# Side-chain replacements in a nanobody against a Planctomycetota protein

The target was a dinitrogenase iron-molybdenum cofactor biosynthesis domain-containing protein from unclassified Planctomycetota.

Target sequence: MNPNDGRRRIALPLTGGRLAEHFGRCEQFVIYQTDPERGSVGPCEMVAAPPHQPGMLPGWLAEKGVDVIIARGMGPRAVREFESRGIEVVVGATDDHANTIILSYLSGDLASGGNVCDH

Starting nanobody, numbered sequentially rather than by an antibody scheme: EVKLVESGGGLVQPGGSLRLSCAASGSSVIMLIMGWYRQTPGKQRDLVADIMSFGGINYGDSVKGRFTISRDNTKNTVYLQMNSLKPEDTAVYYCYGVFTWTKIYWGQGTQVTVSS

Modelled complex:
Amino acid sequence: MNPNDGRRRIALPLTGGRLAEHFGRCEQFVIYQTDPERGSVGPCEMVAAPPHQPGMLPGWLAEKGVDVIIARGMGPRAVREFESRGIEVVVGATDDHANTIILSYLSGDLASGGNVCDH
Amino acid sequence: EVKLVESGGGLVQPGGSLRLSCAASGSSVIMLIMGWYRQTPGKQRDLVADIMSFGGINYGDSVKGRFTISRDNTKNTVYLQMNSLKPEDTAVYYCYGVFTWTKIYWGQGTQVTVSS
């Protein structure tokens, strides 16, 4: 871990302003800049999901510098594709609201280090 | 250091309205997210509404359509207009604020009581 770049960019897929049921059919992503060690948030952005293409999202998010994707759920093939691009996958988020999810993640109430555990 | 200055709240009859406000006092920190959670005794805080610096707005399911969050474009101040209030809205409402590369700030809370 880089102490000067302990910051992580975290993407959440959205439909209708809420966490999407499936990451691959979302309308937008919200991307937070975070410093998990300090529990702080930097500038964030909303980006439209790219035109639909099978398998496009892991590469597209990696090009945007995304380090973590937090989703409701994800199939094992997709998890491997994200991880092959250096993107940690966190699944099992129970809240619909991205801001609440990110606050919980930063406070340590969600799983960290790429391992999702029951609450 | 940022301080959140909350105002509004109180006792109101069912069907009534209240307006909460929350202002970030202090230096030139840049607002990213501001809003409210609410808490009833024995329960965890639930999102009421928040607004992001780029304009994104979120509402909890139980308040959508009845509450409106808004922002003064020139300051770090947000407002929560609460209409059609119900006894179930009775709670302590906590303002919160997230500012660029700072810790998360919480207000001291404002009691809202909806009772006939």

Every structure and binding effect here was predicted by computer, and none was measured.

## 1. Mutant T102L

Let's talk about T102L, which badly hurt predicted binding. In the starting design, our first reference, Thr102 of the binder's CDR3 loop only grazed target Gly39, Ser40 and Val41. With leucine there, no reliable binding arrangement emerged. Such light contacts did not explain so large a loss, though the loop may have needed a small or polar residue.

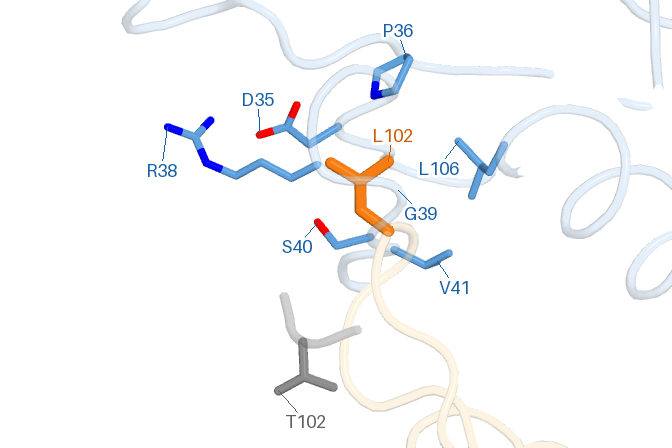
T102L laid onto the reference pose near target Gly39, Ser40 and Val41, with the old side chain gray, the new one orange and target residues blue. Only one of the repeated predictions is pictured each time, with dashes for its possible hydrogen bonds; the text follows the consensus of the predictions, so the two can differ.

## 2. Mutant L32T, I33F, M52L

The L32T, I33F, M52L mutant was predicted to leave the nanobody better able to bind, and it became the reference. In CDR1, Leu32 had rested against target Val41, Gly42 and Pro43; threonine instead hydrogen-bonded to the Gly42 backbone and touched Cys44. Binder Ile33 had met only target Asn99, whereas the larger phenylalanine also reached Tyr32 and Leu103. In CDR2, Leu52 kept methionine's contact with target Asn99.

Elsewhere, binder Thr100 gained contact with target Gly42, while binder Tyr37 and Tyr96 drew away from target Leu103. The new ring and hydrogen bond were plausible contributors, but no single replacement could take the credit.

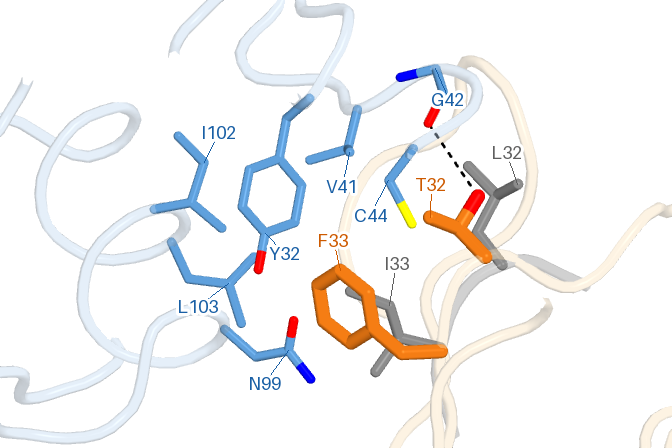
L32T and I33F with target Tyr32, Gly42, Cys44, Asn99 and Leu103.

## 3. Mutant W101Y

For W101Y, the computed result was a large loss of binding relative to the reference. Trp101 in CDR3 had spread across target Arg7, Gln33, Thr34, Asp35, Val41, Gly42 and Pro43, with a backbone-to-backbone hydrogen bond to Val41. The tyrosine mutant could not be placed with confidence. Presumably one ring could not cover the surface that tryptophan's two fused rings had.

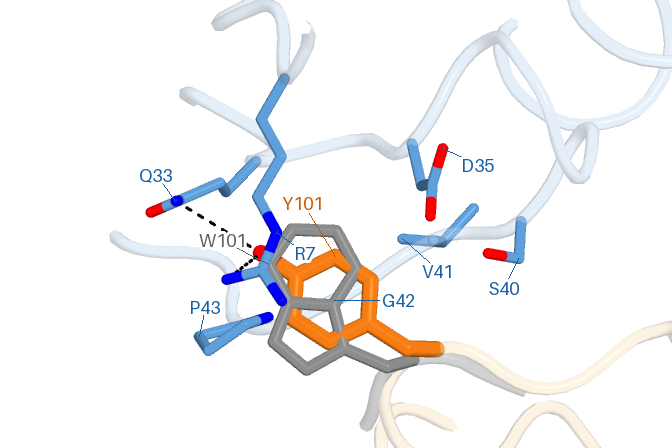
W101Y with target Arg7, Gln33, Asp35, Val41 and Pro43.

## 4. Mutant F33L

Let's turn to F33L, which sharply weakened modelled binding. Binder Phe33 had bridged target Tyr32, on a strand, and Asn99 and Leu103, on a helix. Leucine gave no convincing complex. It is hydrophobic too, so the site probably depended on the reach and flat face of the ring.

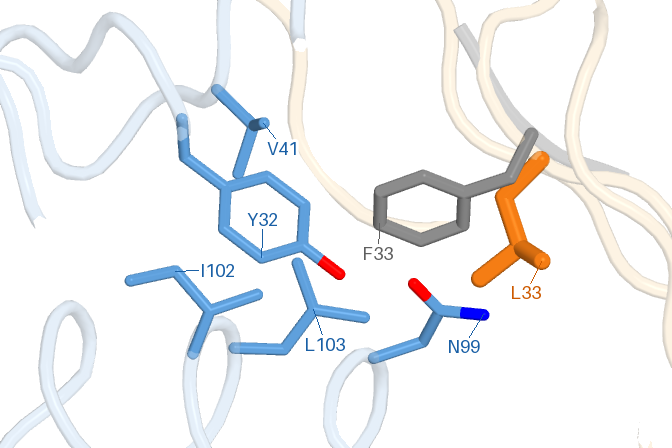
F33L with target Tyr32, Asn99, Ile102 and Leu103.

## 5. Mutant L52T, V98L, T100F

Together, L52T, V98L and T100F were expected to leave the binder far less able to bind. Binder Leu52 had touched target Asn99, while in CDR3, Val98 had met target Val41 and Leu103, and Thr100 had lain against target Gly42 and Pro43. No dependable pose remained. Two enlarged side chains may have crowded CDR3, but that could not be separated from the shortening at position 52.

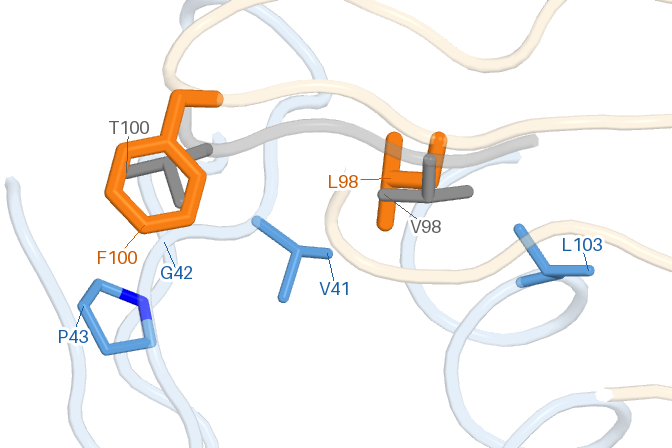
T100F and V98L with target Val41, Gly42, Pro43 and Leu103.

## 6. Mutant Y96N

For Y96N, the predicted result was a gain in binding, and this mutant became the reference. Tyr96, at the base of CDR3, had only brushed target Asn99 and Leu103, and asparagine scarcely reached Leu103. The new contacts appeared around it: binder Phe33 met target Ile102, and binder Tyr37 settled against target Thr100 and Leu103. Removing a bulky, underused ring seemed to let its neighbours approach the helix.

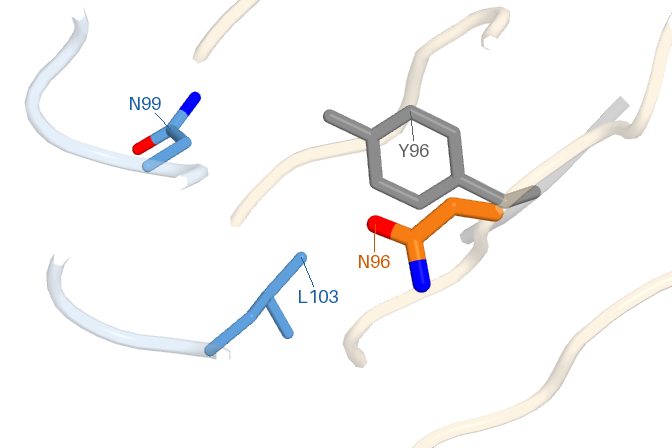
Y96N with target Asn99 and Leu103.

## 7. Mutant F33I

Let's consider F33I, which greatly hurt predicted binding. Binder Phe33 now touched target Tyr32, Asn99, Ile102 and Leu103, and restoring the original isoleucine left the complex uncertain. Like leucine, it probably could not span that patch. This suggested that phenylalanine had mattered in the second mutant's gain.

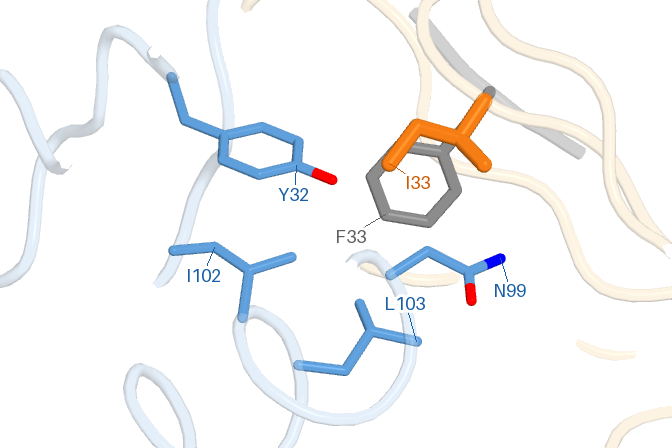
F33I with target Tyr32, Asn99, Ile102 and Leu103.

## 8. Mutant L52M

The L52M mutant was computed to be better able to bind, and it took over as the reference. This replacement restored the starting residue in CDR2. Leucine had touched only target Asn99, while methionine also reached target Tyr32. Its longer, flexible chain carries a sulfur that sits well beside aromatic rings, which may explain the gain. M52L had apparently been a passenger in the earlier trio.

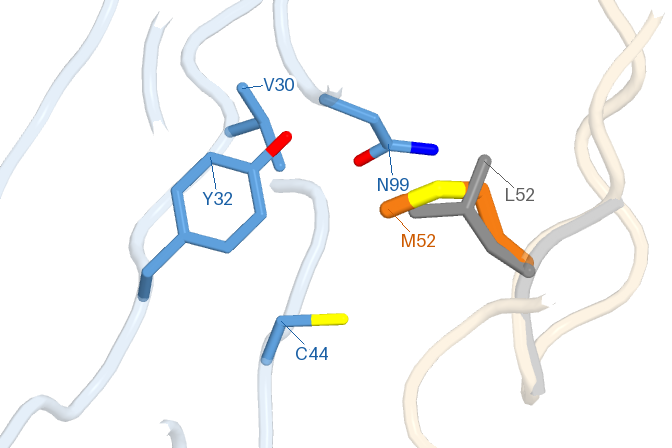
L52M with target Val30, Tyr32, Cys44 and Asn99.

## 9. Mutant F33Q

With F33Q, modelled binding fell far below the reference. The binder's ring had lain against target Tyr32, Asn99 and Leu103, and glutamine produced no trustworthy pose. A flexible, polar amide was probably a poor match for that partly hydrophobic patch, in keeping with the apparent need for a ring.

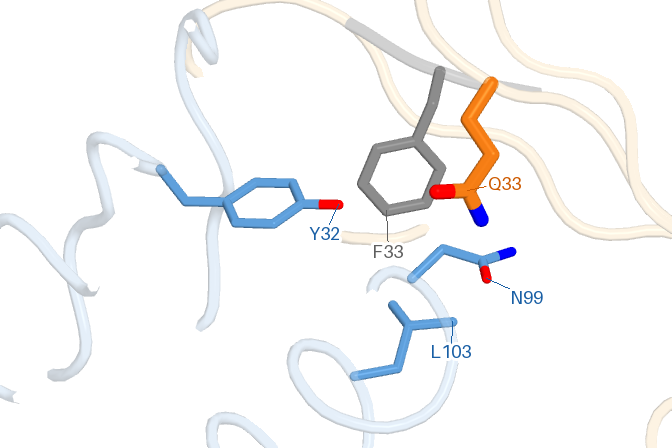
F33Q with target Tyr32, Asn99 and Leu103.

## 10. Mutant V98Y

Let's talk about V98Y, which cost a great deal of predicted binding. In this reference, Val98 of CDR3 touched target Val41. Tyrosine kept that contact and added target Leu103, so the contacts alone did not explain the loss. A large ring may have fitted awkwardly where compact valine had sufficed.

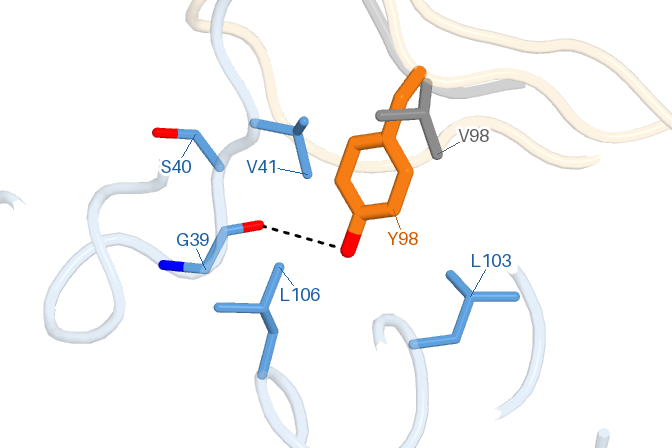
V98Y with target Val41, Leu103 and Leu106.

## 11. Mutant V29S, W101Y, I104K

The V29S, W101Y, I104K mutant was predicted to be much less able to bind, with no well-defined pose. Val29 in CDR1 had made no steady target contact, whereas Ile104 in CDR3 had leaned on target Leu103, an unlikely partner for charged lysine. Tyrosine had already proved a poor substitute for the broadly engaged binder Trp101, so the other two replacements could not be judged.

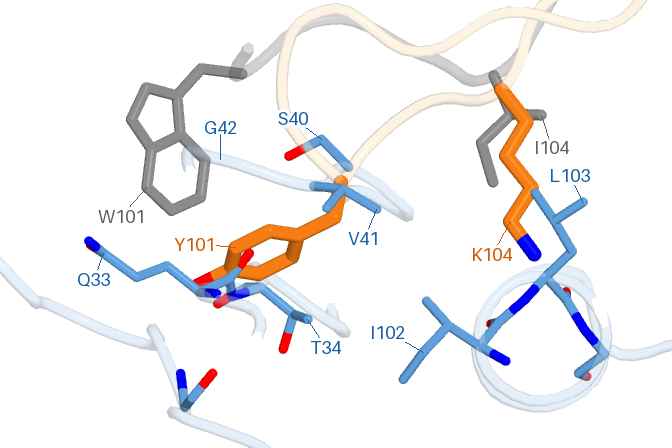
W101Y and I104K laid onto the reference pose near target Gln33, Thr34, Val41 and Leu103.

## 12. Mutant N96W

For N96W, the result was a steep loss in computed binding. Binder Asn96 had hardly reached target Leu103. Tryptophan pressed against target Asn99 and Leu103, and binder Thr102 gained a backbone hydrogen bond with target Val41. Those additions did not account for a loss, but asparagine had now outperformed two aromatic residues, suggesting that bulk here disturbed the surrounding fit.

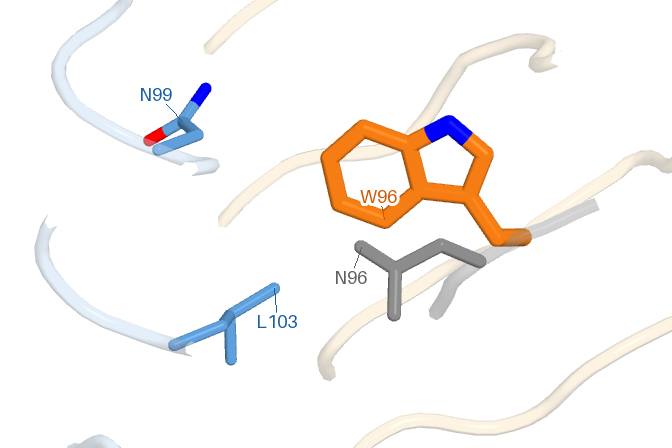
N96W with target Asn99 and Leu103.

## 13. Mutant T32H

Let's look at T32H, which severely hurt expected binding. Thr32 in CDR1 had hydrogen-bonded to the backbone of target Gly42 and nestled against Cys44. Histidine yielded no credible arrangement. It can form hydrogen bonds too, but its ring was perhaps too large so near the target's strand.

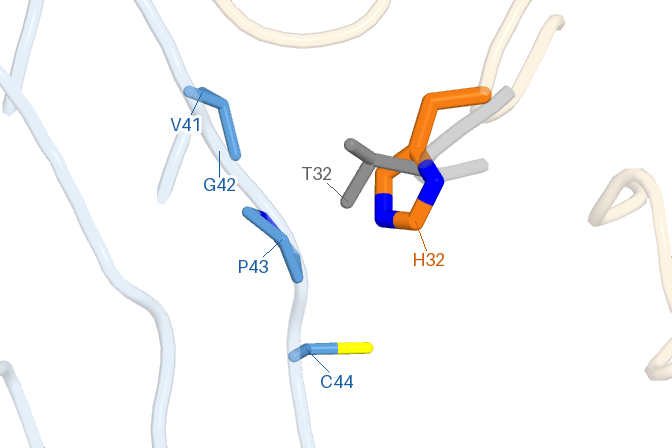
T32H with target Val41, Gly42, Pro43 and Cys44.

## 14. Mutant W101S

The W101S mutant was modelled as far less able to bind, and its position on the target was unresolved. Serine could in principle keep the backbone hydrogen bond to target Val41, but it offered almost nothing to replace tryptophan's contacts around target Gln33 and Pro43. As with tyrosine, lost surface was the likely cause.

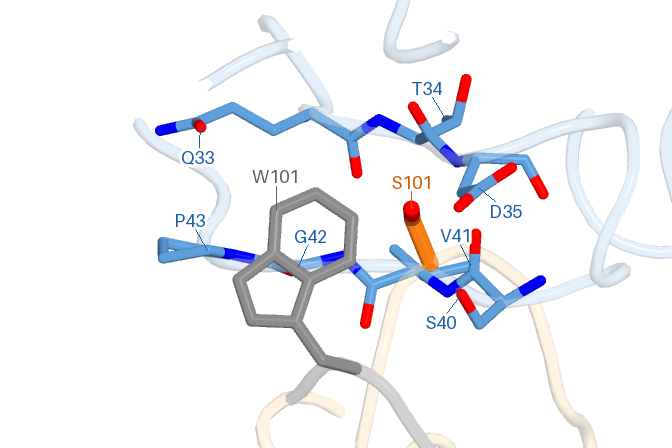
W101S laid onto the reference pose near target Gln33, Asp35, Val41 and Pro43.

## 15. Mutant T32N, N58S, W101K

For T32N, N58S and W101K together, the prediction was a large loss of binding, without a reliable complex. Binder Thr32 had engaged target Gly42 and Cys44, while Asn58 in CDR2 had only skimmed target Gly17 and His97. Removing binder Trp101 could have been enough, especially with lysine bringing positive charge toward target Arg7, but the three effects were not separated.

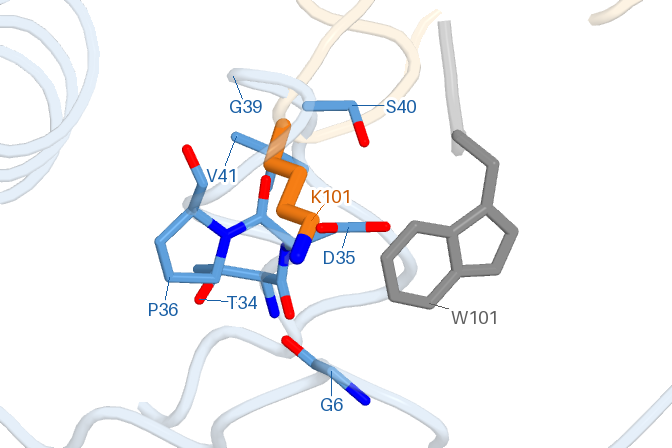
W101K laid onto the reference pose near target Thr34, Asp35, Ser40 and Val41.

## 16. Mutant T32V

Let's take T32V, which left predicted binding about the same, so the reference kept threonine. Valine has nearly the same shape without the hydroxyl. It retained the contact with target Cys44 and gave up the hydrogen bond to target Gly42. A compact, branched shape therefore seemed more important here than that bond.

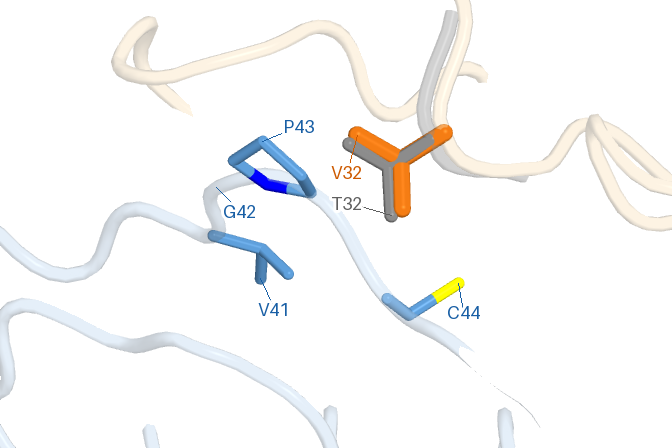
T32V with target Val41, Gly42, Pro43 and Cys44.

## 17. Mutant D50I

The D50I mutant was expected to be much less able to bind. Asp50 in CDR2 had both touched and hydrogen-bonded to target Asn99, and isoleucine kept only the touch. Binder Met52 also lost target Tyr32, and binder Phe54 lost target Glu45. The aspartate probably satisfied the target's amide while holding CDR2 in position.

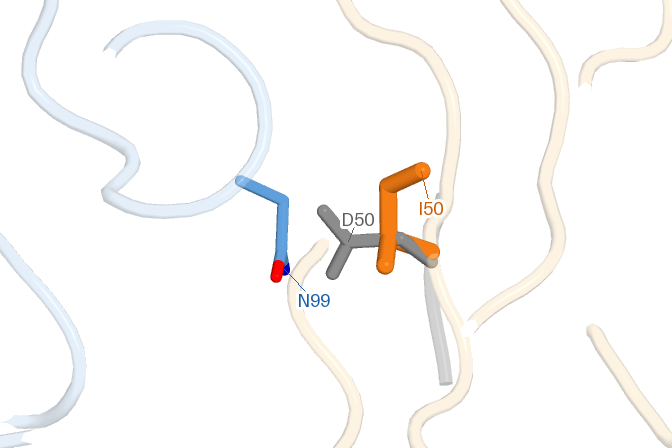
D50I with target Asn99.

## 18. Mutant F99V

For F99V, computed binding showed a large loss relative to the reference. Phe99 in CDR3 had made only glancing contact with target Val41, and valine did the same. The contacts offered no explanation, although the ring may have supported the loop's own shape.

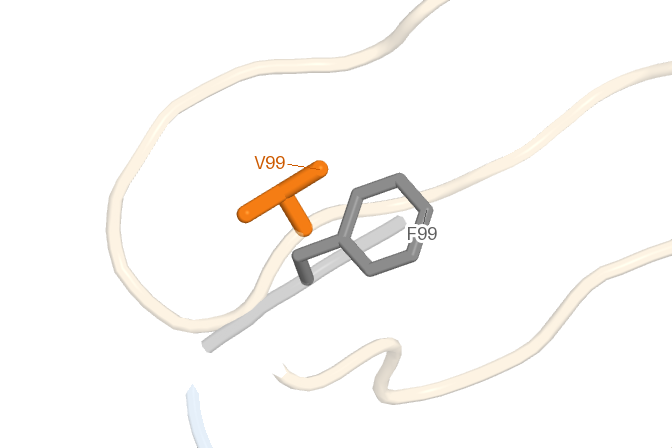
F99V, with no target residue close enough to be drawn.

## The resulting design and what the predictions favored

The best design was the eighth mutant, predicted to bind far better than the start. It carried L32T, I33F and Y96N, with position 52 back at methionine.

Final sequence: EVKLVESGGGLVQPGGSLRLSCAASGSSVIMTFMGWYRQTPGKQRDLVADIMSFGGINYGDSVKGRFTISRDNTKNTVYLQMNSLKPEDTAVYYCNGVFTWTKIYWGQGTQVTVSS

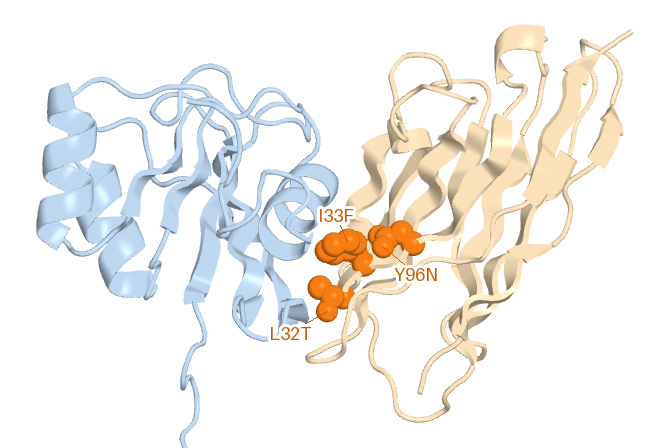
The whole final complex, with the target pale blue, the binder pale orange and the side chains that differ from the start as orange spheres.

The predictions favored two aromatic anchors on the binder: Trp101 across the target's strands, and Phe33 between target Tyr32 and the helix bearing Asn99 and Leu103. Around target Asn99, they preferred a hydrogen-bonding Asp50 and a flexible Met52. Binder Tyr37 hydrogen-bonded to target Thr100, and binder Asp61 formed a salt bridge with target Arg18, though neither was tested by replacement.

Beside the anchors, the predictions favored compact binder residues: threonine or valine at 32, asparagine at 96 and valine at 98. They argued against large rings at those positions, even when contacts were added, and against shrinking either anchor or making position 50 hydrophobic. They also favored keeping binder Phe99 and Thr102, whose replacements were costly despite how little either touched the target.